Antibody Fv designs against an Archangium carrier domain-containing protein

The target was a carrier domain-containing protein from Archangium: MSARSTEDIQRWLVERVAGFLELTPTDIDVRAPFQHYGLDSMEQLRVIGELETWLQRELDETLLRQYPTIESVAAFLSKAA

The starting Fv, numbered sequentially along each chain, was: VH: QVQLVQSGAEVKKPGSSVKVSCKASGGTFSKSRVSWVRQAPGQGLEWMGWIDPFFDYANYAQKFQGRVIITADESSNTAYMELNSLKSEDTAVYYCAKGDQVESGDKISPPNLHFLIWGQGTMVTVSS VL: DIVLTQTPLSLPVSLGDQASISCRSSQSLLDSKGNNYLHWYLQKPGQSPKLLIYKGSNRASGVPDRFSGSGSGTDFTLKISRVEAEDLGVYFCSQTLFGSPYTFGAGTKLELK

Folding the sequences together gives this model.
Amino acid sequence: MSARSTEDIQRWLVERVAGFLELTPTDIDVRAPFQHYGLDSMEQLRVIGELETWLQRELDETLLRQYPTIESVAAFLSKAA
Amino acid sequence: QVQLVQSGAEVKKPGSSVKVSCKASGGTFSKSRVSWVRQAPGQGLEWMGWIDPFFDYANYAQKFQGRVIITADESSNTAYMELNSLKSEDTAVYYCAKGDQVESGDKISPPNLHFLIWGQGTMVTVSS
Amino acid sequence: DIVLTQTPLSLPVSLGDQASISCRSSQSLLDSKGNNYLHWYLQKPGQSPKLLIYKGSNRASGVPDRFSGSGSGTDFTLKISRVEAEDLGVYFCSQTLFGSPYTFGAGTKLELK
């Protein structure tokens, strides 16, 4: 169990969100809300589940709704995890 | 119990800027989200934005994007709201407000988002 | 943005009356875990708002049990079983469903007849 930097978490999230949306990582704007890309609540829950596995920490299911951009949730997780 | 103590009333001219402070007393901001909410005379409440002080990360209501800057200084337990290019319709009482920390054991959770603790308010008057 | 519509905007009462205030949301405030992100505040004249009810029905610490919140999704109600003088003021509902923006209802003024 190791701390992740904000940059590591952002990169990880960019790859996963791009994958779900069938985009390339360079198409992802880390400042855009998840709803802007059409990432629905079920997909957000799946991203949370994958984050839990990667971080080896239990996460609240509402995190991507309450920190609605990759930039915001990465900043939060880098300090909280 | 934490209290939020705000800076004093200000009178400003149109086109100028104001910076209101909000200091946590009797504790720290903790892992809480601090919001700024304003109330024009005789009007309702209007949310302006929030900051997560530990990360120095702020989010703004679209109406204020580009005019408002919300910051925090962790060493002084103080959050700030700066509003630029002031207009007469910016005359209002400005409040800072925060929720409690969530103590969820091992689960990483967002803070409580309801506003349990409010500052006393800061009157900003914009007059020509 | 989520619009909250409060009714009535003014509610004249006599002390001891039961009072009921409605807040209707333009979209559901219920999350996938069954939580309603709707909160109620009271603002007495010359004071900051104070939290009464959070997440639809939970009373904040120190709030008398004559205050109750009910409803789910888009329709919420704040009830006061017996109005006391200290209950007079403006009641606001507020929502925090998404991280941004937070919004408020226009307020309901509870005042003596």

All structures and binding outcomes here were computed, not measured.

The first design combined VH p.Asp106Trp, p.Ser109His and p.Pro110Ser in CDR-H3, which appeared to compromise predicted binding severely. VH Asp106 had made a backbone hydrogen bond to target Arg57, VH Ser109 had touched target Asp60, and VH Pro110 had rested against target Asp60, Leu63 and Gln66. No reliable pose emerged to separate the swaps' effects, and the starting Fv remained the template.

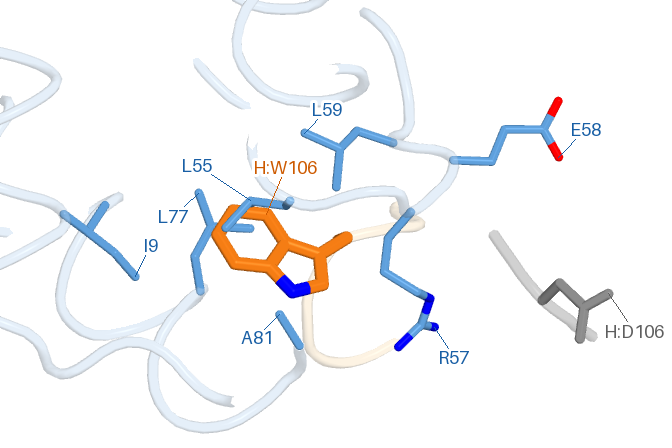
VH p.Asp106Trp is overlaid on the earlier pose near target Arg57, Glu58 and Leu59, with the old side chain gray, the new orange and target residues blue. Each close-up shows one of several predicted models, with close polar atoms joined by dashes; the text goes by what most predictions agree on, which may be fewer bonds.

Next came VH p.Phe55Met, p.Ser109Thr and p.Leu113Arg: predicted binding worsened greatly. In CDR-H2, VH Phe55 had lain against target Ala75, Phe76 and Lys79, while in CDR-H3, VH Ser109 and Leu113 had met target Asp60 and Gln66, respectively. The variant could not be placed confidently and was dropped.

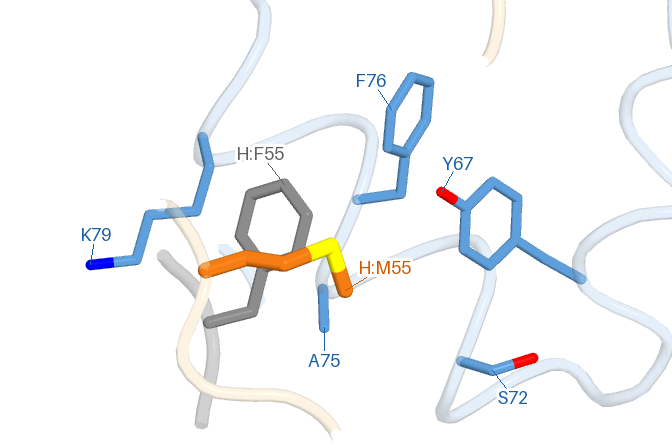
VH p.Phe55Met is shown with target Ala75, Phe76 and Lys79.

For VL p.Tyr37Leu in CDR-L1, predicted binding went down, so the template stood. The tyrosine had only grazed target Thr62, Arg65 and Gln66, and leucine made no lasting contact. Contacts also shifted across the VH loops, suggesting that the ring helped position its surroundings.

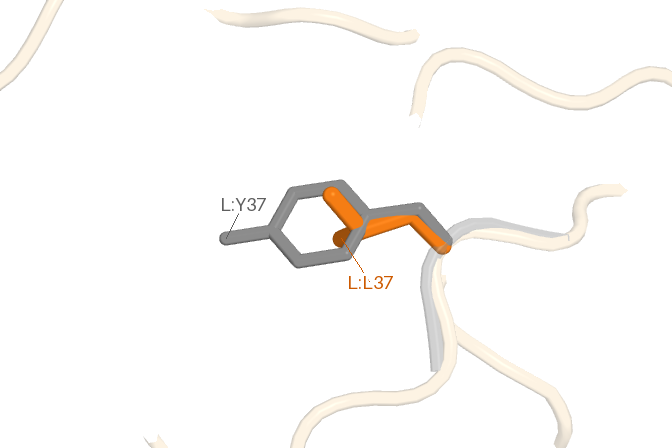
VL p.Tyr37Leu is shown with the old binder overlaid on the new pose and no target residue close enough to draw.

With VH p.Asp106Gln and VL p.Leu97Ile and p.Gly99Arg in place, modelled binding was far weaker than for the template. All three positions had used backbone hydrogen bonds: VH Asp106 to target Arg57 and, in CDR-L3, VL Leu97 to target Arg65 and Gln66 and VL Gly99 to target Arg65. The new arginine may have repelled target Arg65, but this discarded design gave no dependable pose.

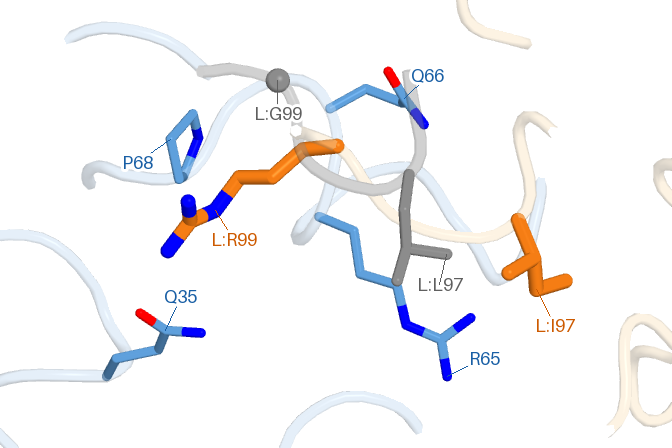
VL p.Gly99Arg and p.Leu97Ile are shown with target Gln35, Arg65, Gln66 and Pro68.

VH p.Phe55Tyr appeared to boost predicted binding and entered the template. The ring stayed against target Phe76 and Lys79 but traded target Ala75 for Ala80. Tyrosine plausibly suited this helix end by keeping an aromatic face while adding a polar tip. The gain came although VH Asp106 lost its bond to target Arg57 and VL Phe98 left target Gln35.

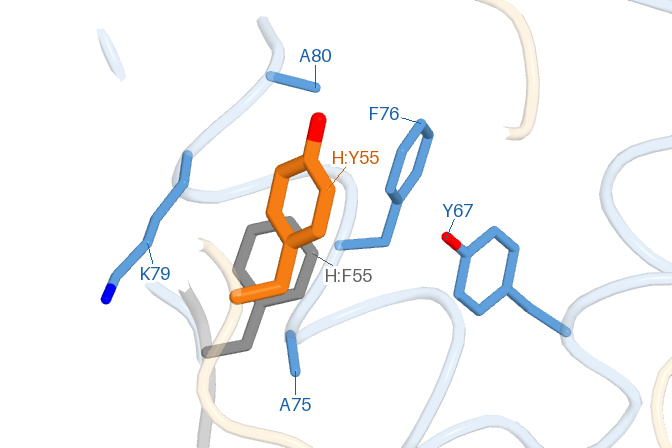
VH p.Phe55Tyr is shown with target Ala75, Phe76, Lys79 and Ala80.

The next swaps were VH p.Tyr55Ile, p.Val102Arg and p.Ser104Glu: predicted binding held, and the template was unchanged. Isoleucine kept target Phe76 but exchanged target Lys79 and Ala80 for Tyr67, Ser72 and Ala75. Neither CDR-H3 position engaged the target steadily, before or after. New contacts from VH Phe54 to target Phe76 and from VH Arg33 to the backbone of target Gln66 may have compensated.

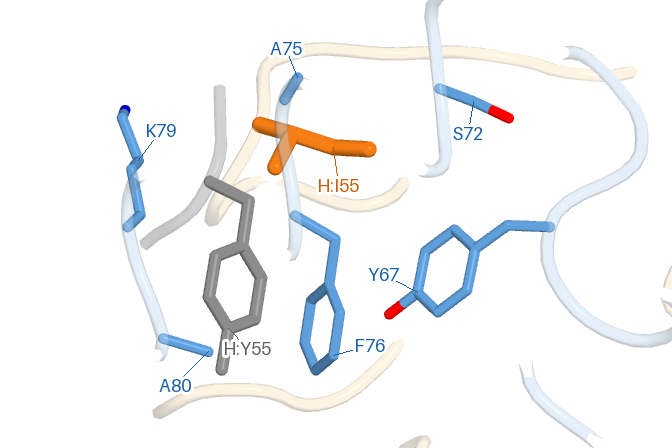
VH p.Tyr55Ile is shown with target Tyr67, Ser72, Phe76 and Lys79.

For VH p.Asp52Pro, p.Ile108Glu and p.Leu113Arg, predicted binding went down sharply, and none was kept. VH Asp52 in CDR-H2 had hydrogen-bonded to target Tyr67, and VH Leu113 had touched target Gln66. VH Ile108 in CDR-H3 had nestled among target Arg57, Leu59, Phe76, Ala80 and Ala81, pairing its backbone with target Glu58 and Asp60. A charge in that largely nonpolar pocket was probably costly, though no trustworthy pose confirmed it.

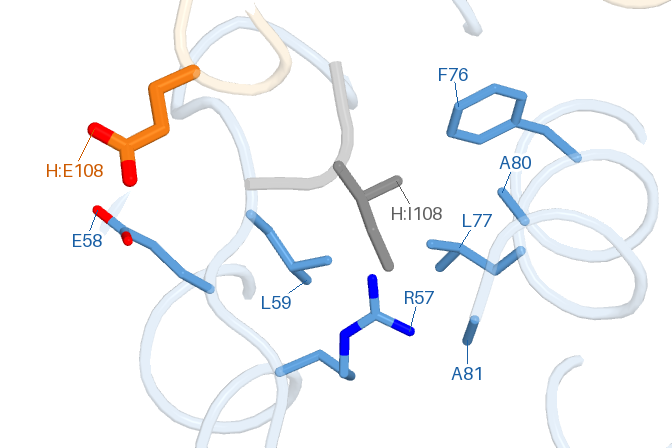
VH p.Ile108Glu is overlaid on the earlier pose among target Arg57, Leu59, Phe76 and Ala80.

With VH p.Lys107Asn alone in place, computed binding was far weaker, so the template kept its lysine. That CDR-H3 residue had run along target Glu58, Leu59 and Asp60, forming a salt bridge with Glu58. The variant's pose was uncertain, but asparagine presumably lacked the reach and charge for this acidic loop.

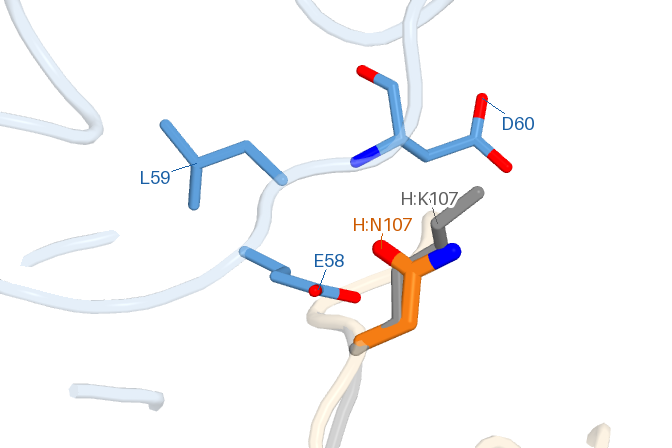
VH p.Lys107Asn is shown with target Glu58, Leu59 and Asp60.

Together, VH p.Arg33Tyr and VL p.Leu97Phe and p.Gly99Asn appeared to compromise predicted binding badly and were set aside. VH Arg33 in CDR-H1 had brushed target Gln66 and Tyr67, while both VL backbones had bonded to target Arg65. Bulkier groups may have crowded this stretch, but there was no credible pose to check.

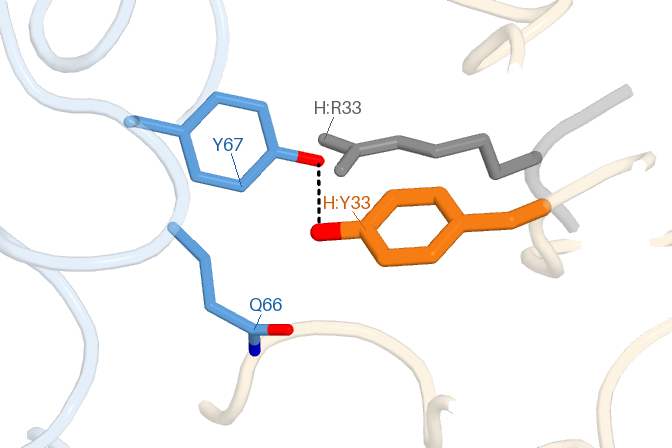
VH p.Arg33Tyr is shown with target Gln66 and Tyr67.

Then came VH p.Pro111Gly in CDR-H3: predicted binding worsened, and proline stayed. Its ring had leaned on target Tyr67, a contact glycine did not keep, and VH Tyr55 also lost target Ala80. Lost packing and a looser loop probably outweighed the hydrogen bonds gained by VH Arg33 and Asp106.

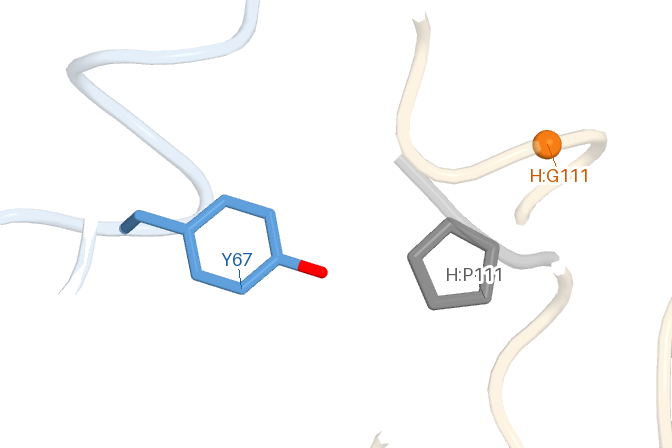
VH p.Pro111Gly is shown with target Tyr67.

For VH p.Tyr55Ile, p.Tyr57Gly and p.Ile108Gln, predicted binding fell steeply, leaving the template as it was. VH Ile55 again shifted toward target Tyr67, and VH Gly57 gave up the CDR-H2 contacts with target Glu71 and Ser72. VH Gln108 retained only target Arg57 and Ala80 and lost the backbone pairing, while VH Lys107 came away from the acidic loop. This loosening of CDR-H3 was a plausible cause, though no swap was isolated.

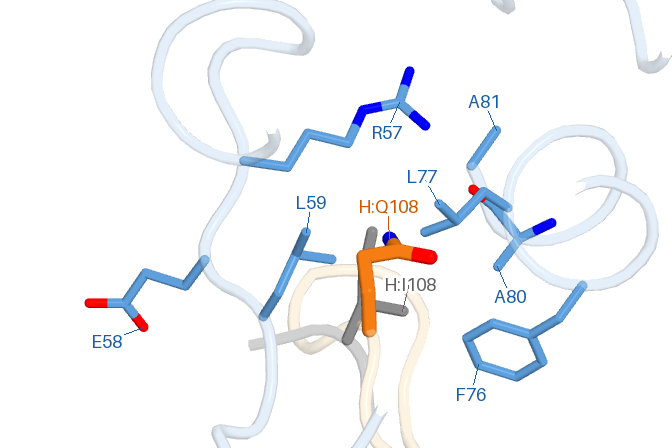
VH p.Ile108Gln is shown with target Arg57, Glu58, Leu59, Phe76 and Ala80.

With VL p.Lys33His, p.Leu97Asp and p.Phe98Pro in place, modelled binding was stronger, and this design became the template. VL His33 in CDR-L1 lost the lysine's salt bridge to target Asp60 and only skimmed target Glu61. VL Asp97 and Gly99 no longer made their backbone bonds. However, VL Pro98 settled against target Thr62 and Gln66, whereas phenylalanine had met target Arg65. VH Arg33 also bonded to target Gln66, and VH Tyr57 gained target Tyr67 and Pro68. The benefit may have come from this overall reseating and could not be credited to one swap.

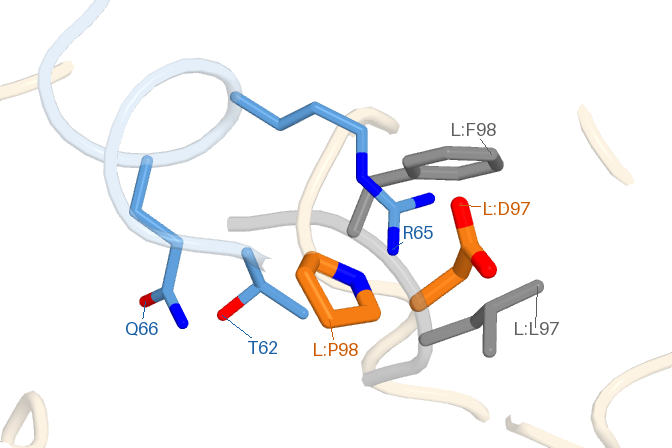
VL p.Phe98Pro and p.Leu97Asp are shown with target Thr62, Arg65 and Gln66, the old binder overlaid on the new pose.

On its own, VH p.Tyr55Ile appeared to compromise predicted binding and was not kept. Isoleucine touched target Tyr67, Ala75 and Phe76 but lost target Lys79 and Ala80. Unlike in the earlier neutral design, no neighbor gained a contact, which may explain the difference.

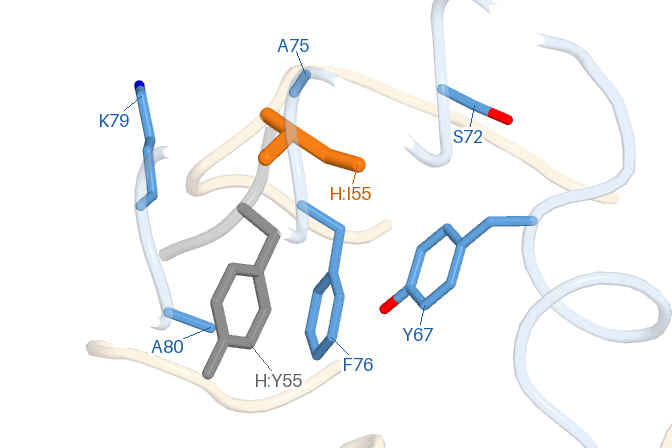
VH p.Tyr55Ile is shown with target Tyr67, Ala75, Phe76, Lys79 and Ala80.

The next swap was VL p.His33Ser: predicted binding held, and the template kept histidine. Serine turned a glancing contact with target Glu61 into a hydrogen bond, which perhaps offered little over bonding to water.

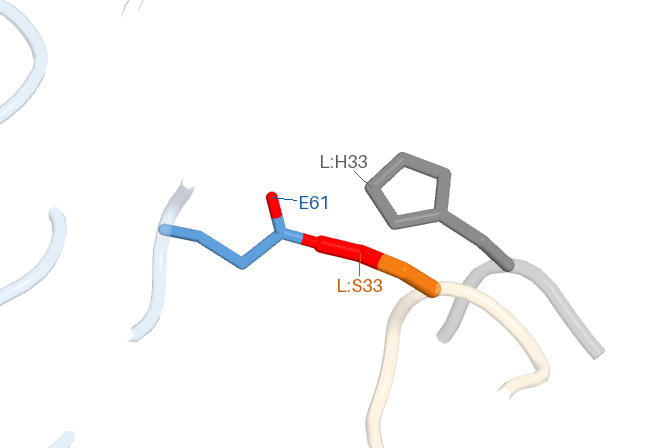
VL p.His33Ser is shown with target Glu61.

For VH p.Phe54Tyr in CDR-H2, predicted binding stayed put, as did the template. Both residues lay against target Lys79 and made a backbone hydrogen bond to it, so the hydroxyl seemed to add nothing.

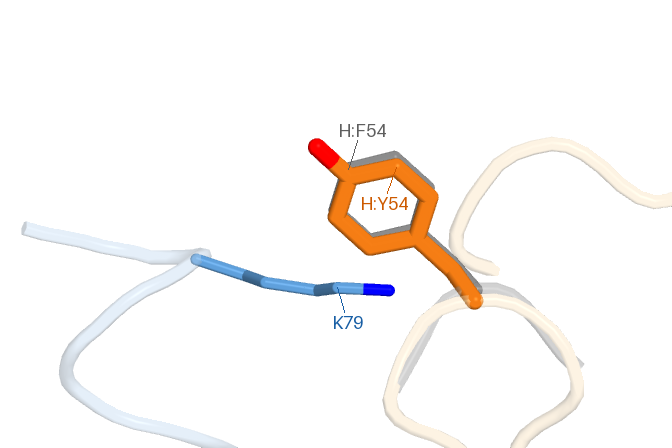
VH p.Phe54Tyr is shown with target Lys79.

With VH p.Tyr55Ile, p.Val102Arg and p.Ser104Glu placed on this newer template, computed binding was weaker, and the swaps were dropped. Isoleucine again lost target Lys79 and Ala80. VH Arg102 now bonded to the backbone of target Ala80, while VH Glu104 found no steady partner. The added bond apparently failed to offset the cost seen with isoleucine alone.

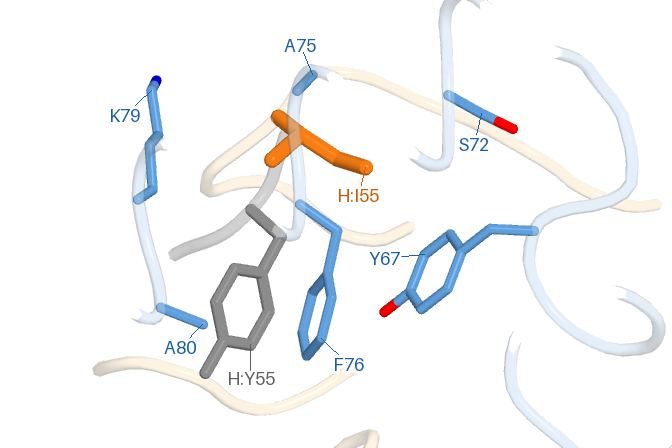
VH p.Tyr55Ile is shown with target Tyr67, Phe76, Lys79 and Ala80.

Combined, VH p.Val102Arg and p.Leu113Ser and VL p.His33Ser appeared to boost predicted binding and were adopted. None of the new residues contacted the target consistently, whereas VH Leu113 had grazed target Gln66 and VL His33 target Glu61. VH Pro110 gained target Tyr67, but the contacts explained little. The VL swap had been neutral alone, pointing to the VH swaps or the combination.

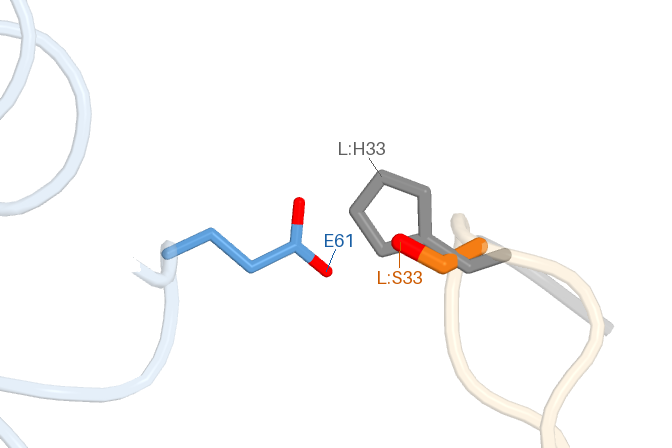
VL p.His33Ser is shown beside target Glu61.

That design was the best overall, with a confidently modelled interface and far better predicted binding than the start. It carried VH p.Phe55Tyr, p.Val102Arg and p.Leu113Ser with VL p.Lys33Ser, p.Leu97Asp and p.Phe98Pro: VH: QVQLVQSGAEVKKPGSSVKVSCKASGGTFSKSRVSWVRQAPGQGLEWMGWIDPFYDYANYAQKFQGRVIITADESSNTAYMELNSLKSEDTAVYYCAKGDQRESGDKISPPNSHFLIWGQGTMVTVSS VL: DIVLTQTPLSLPVSLGDQASISCRSSQSLLDSSGNNYLHWYLQKPGQSPKLLIYKGSNRASGVPDRFSGSGSGTDFTLKISRVEAEDLGVYFCSQTDPGSPYTFGAGTKLELK

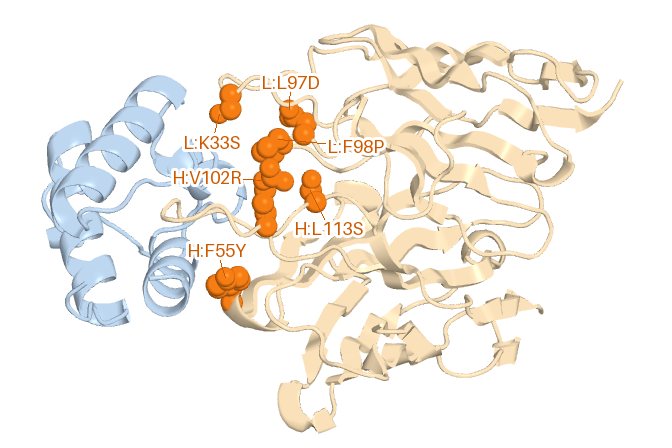
The final complex is shown with the target pale blue, the binder pale orange and side chains that differ from the start as orange spheres.

The predictions favored a binder that laid CDR-H3 along target Arg57 to Asp60, with a long, positive side chain at VH 107 and, by inference from combined swaps, a hydrophobic one at VH 108. Prolines at VH 110 and 111 and tyrosine at VH 57 supplied packing around target Tyr67, while VH Asp52 and Arg33 hydrogen-bonded to target Tyr67 and Gln66, respectively. Tyrosine was preferred at VH 55, against target Phe76, Lys79 and Ala80, and the favored light chain set VL Pro98 against target Thr62 and Gln66. Extra hydroxyls at VH 54 or VL 33 did little alone. The changes to avoid were asparagine at VH 107, glycine at VH 111, loss of the aromatic ring at VH 55 or VL 37 and, less certainly, polar residues at VH 108 or larger ones at VL 99.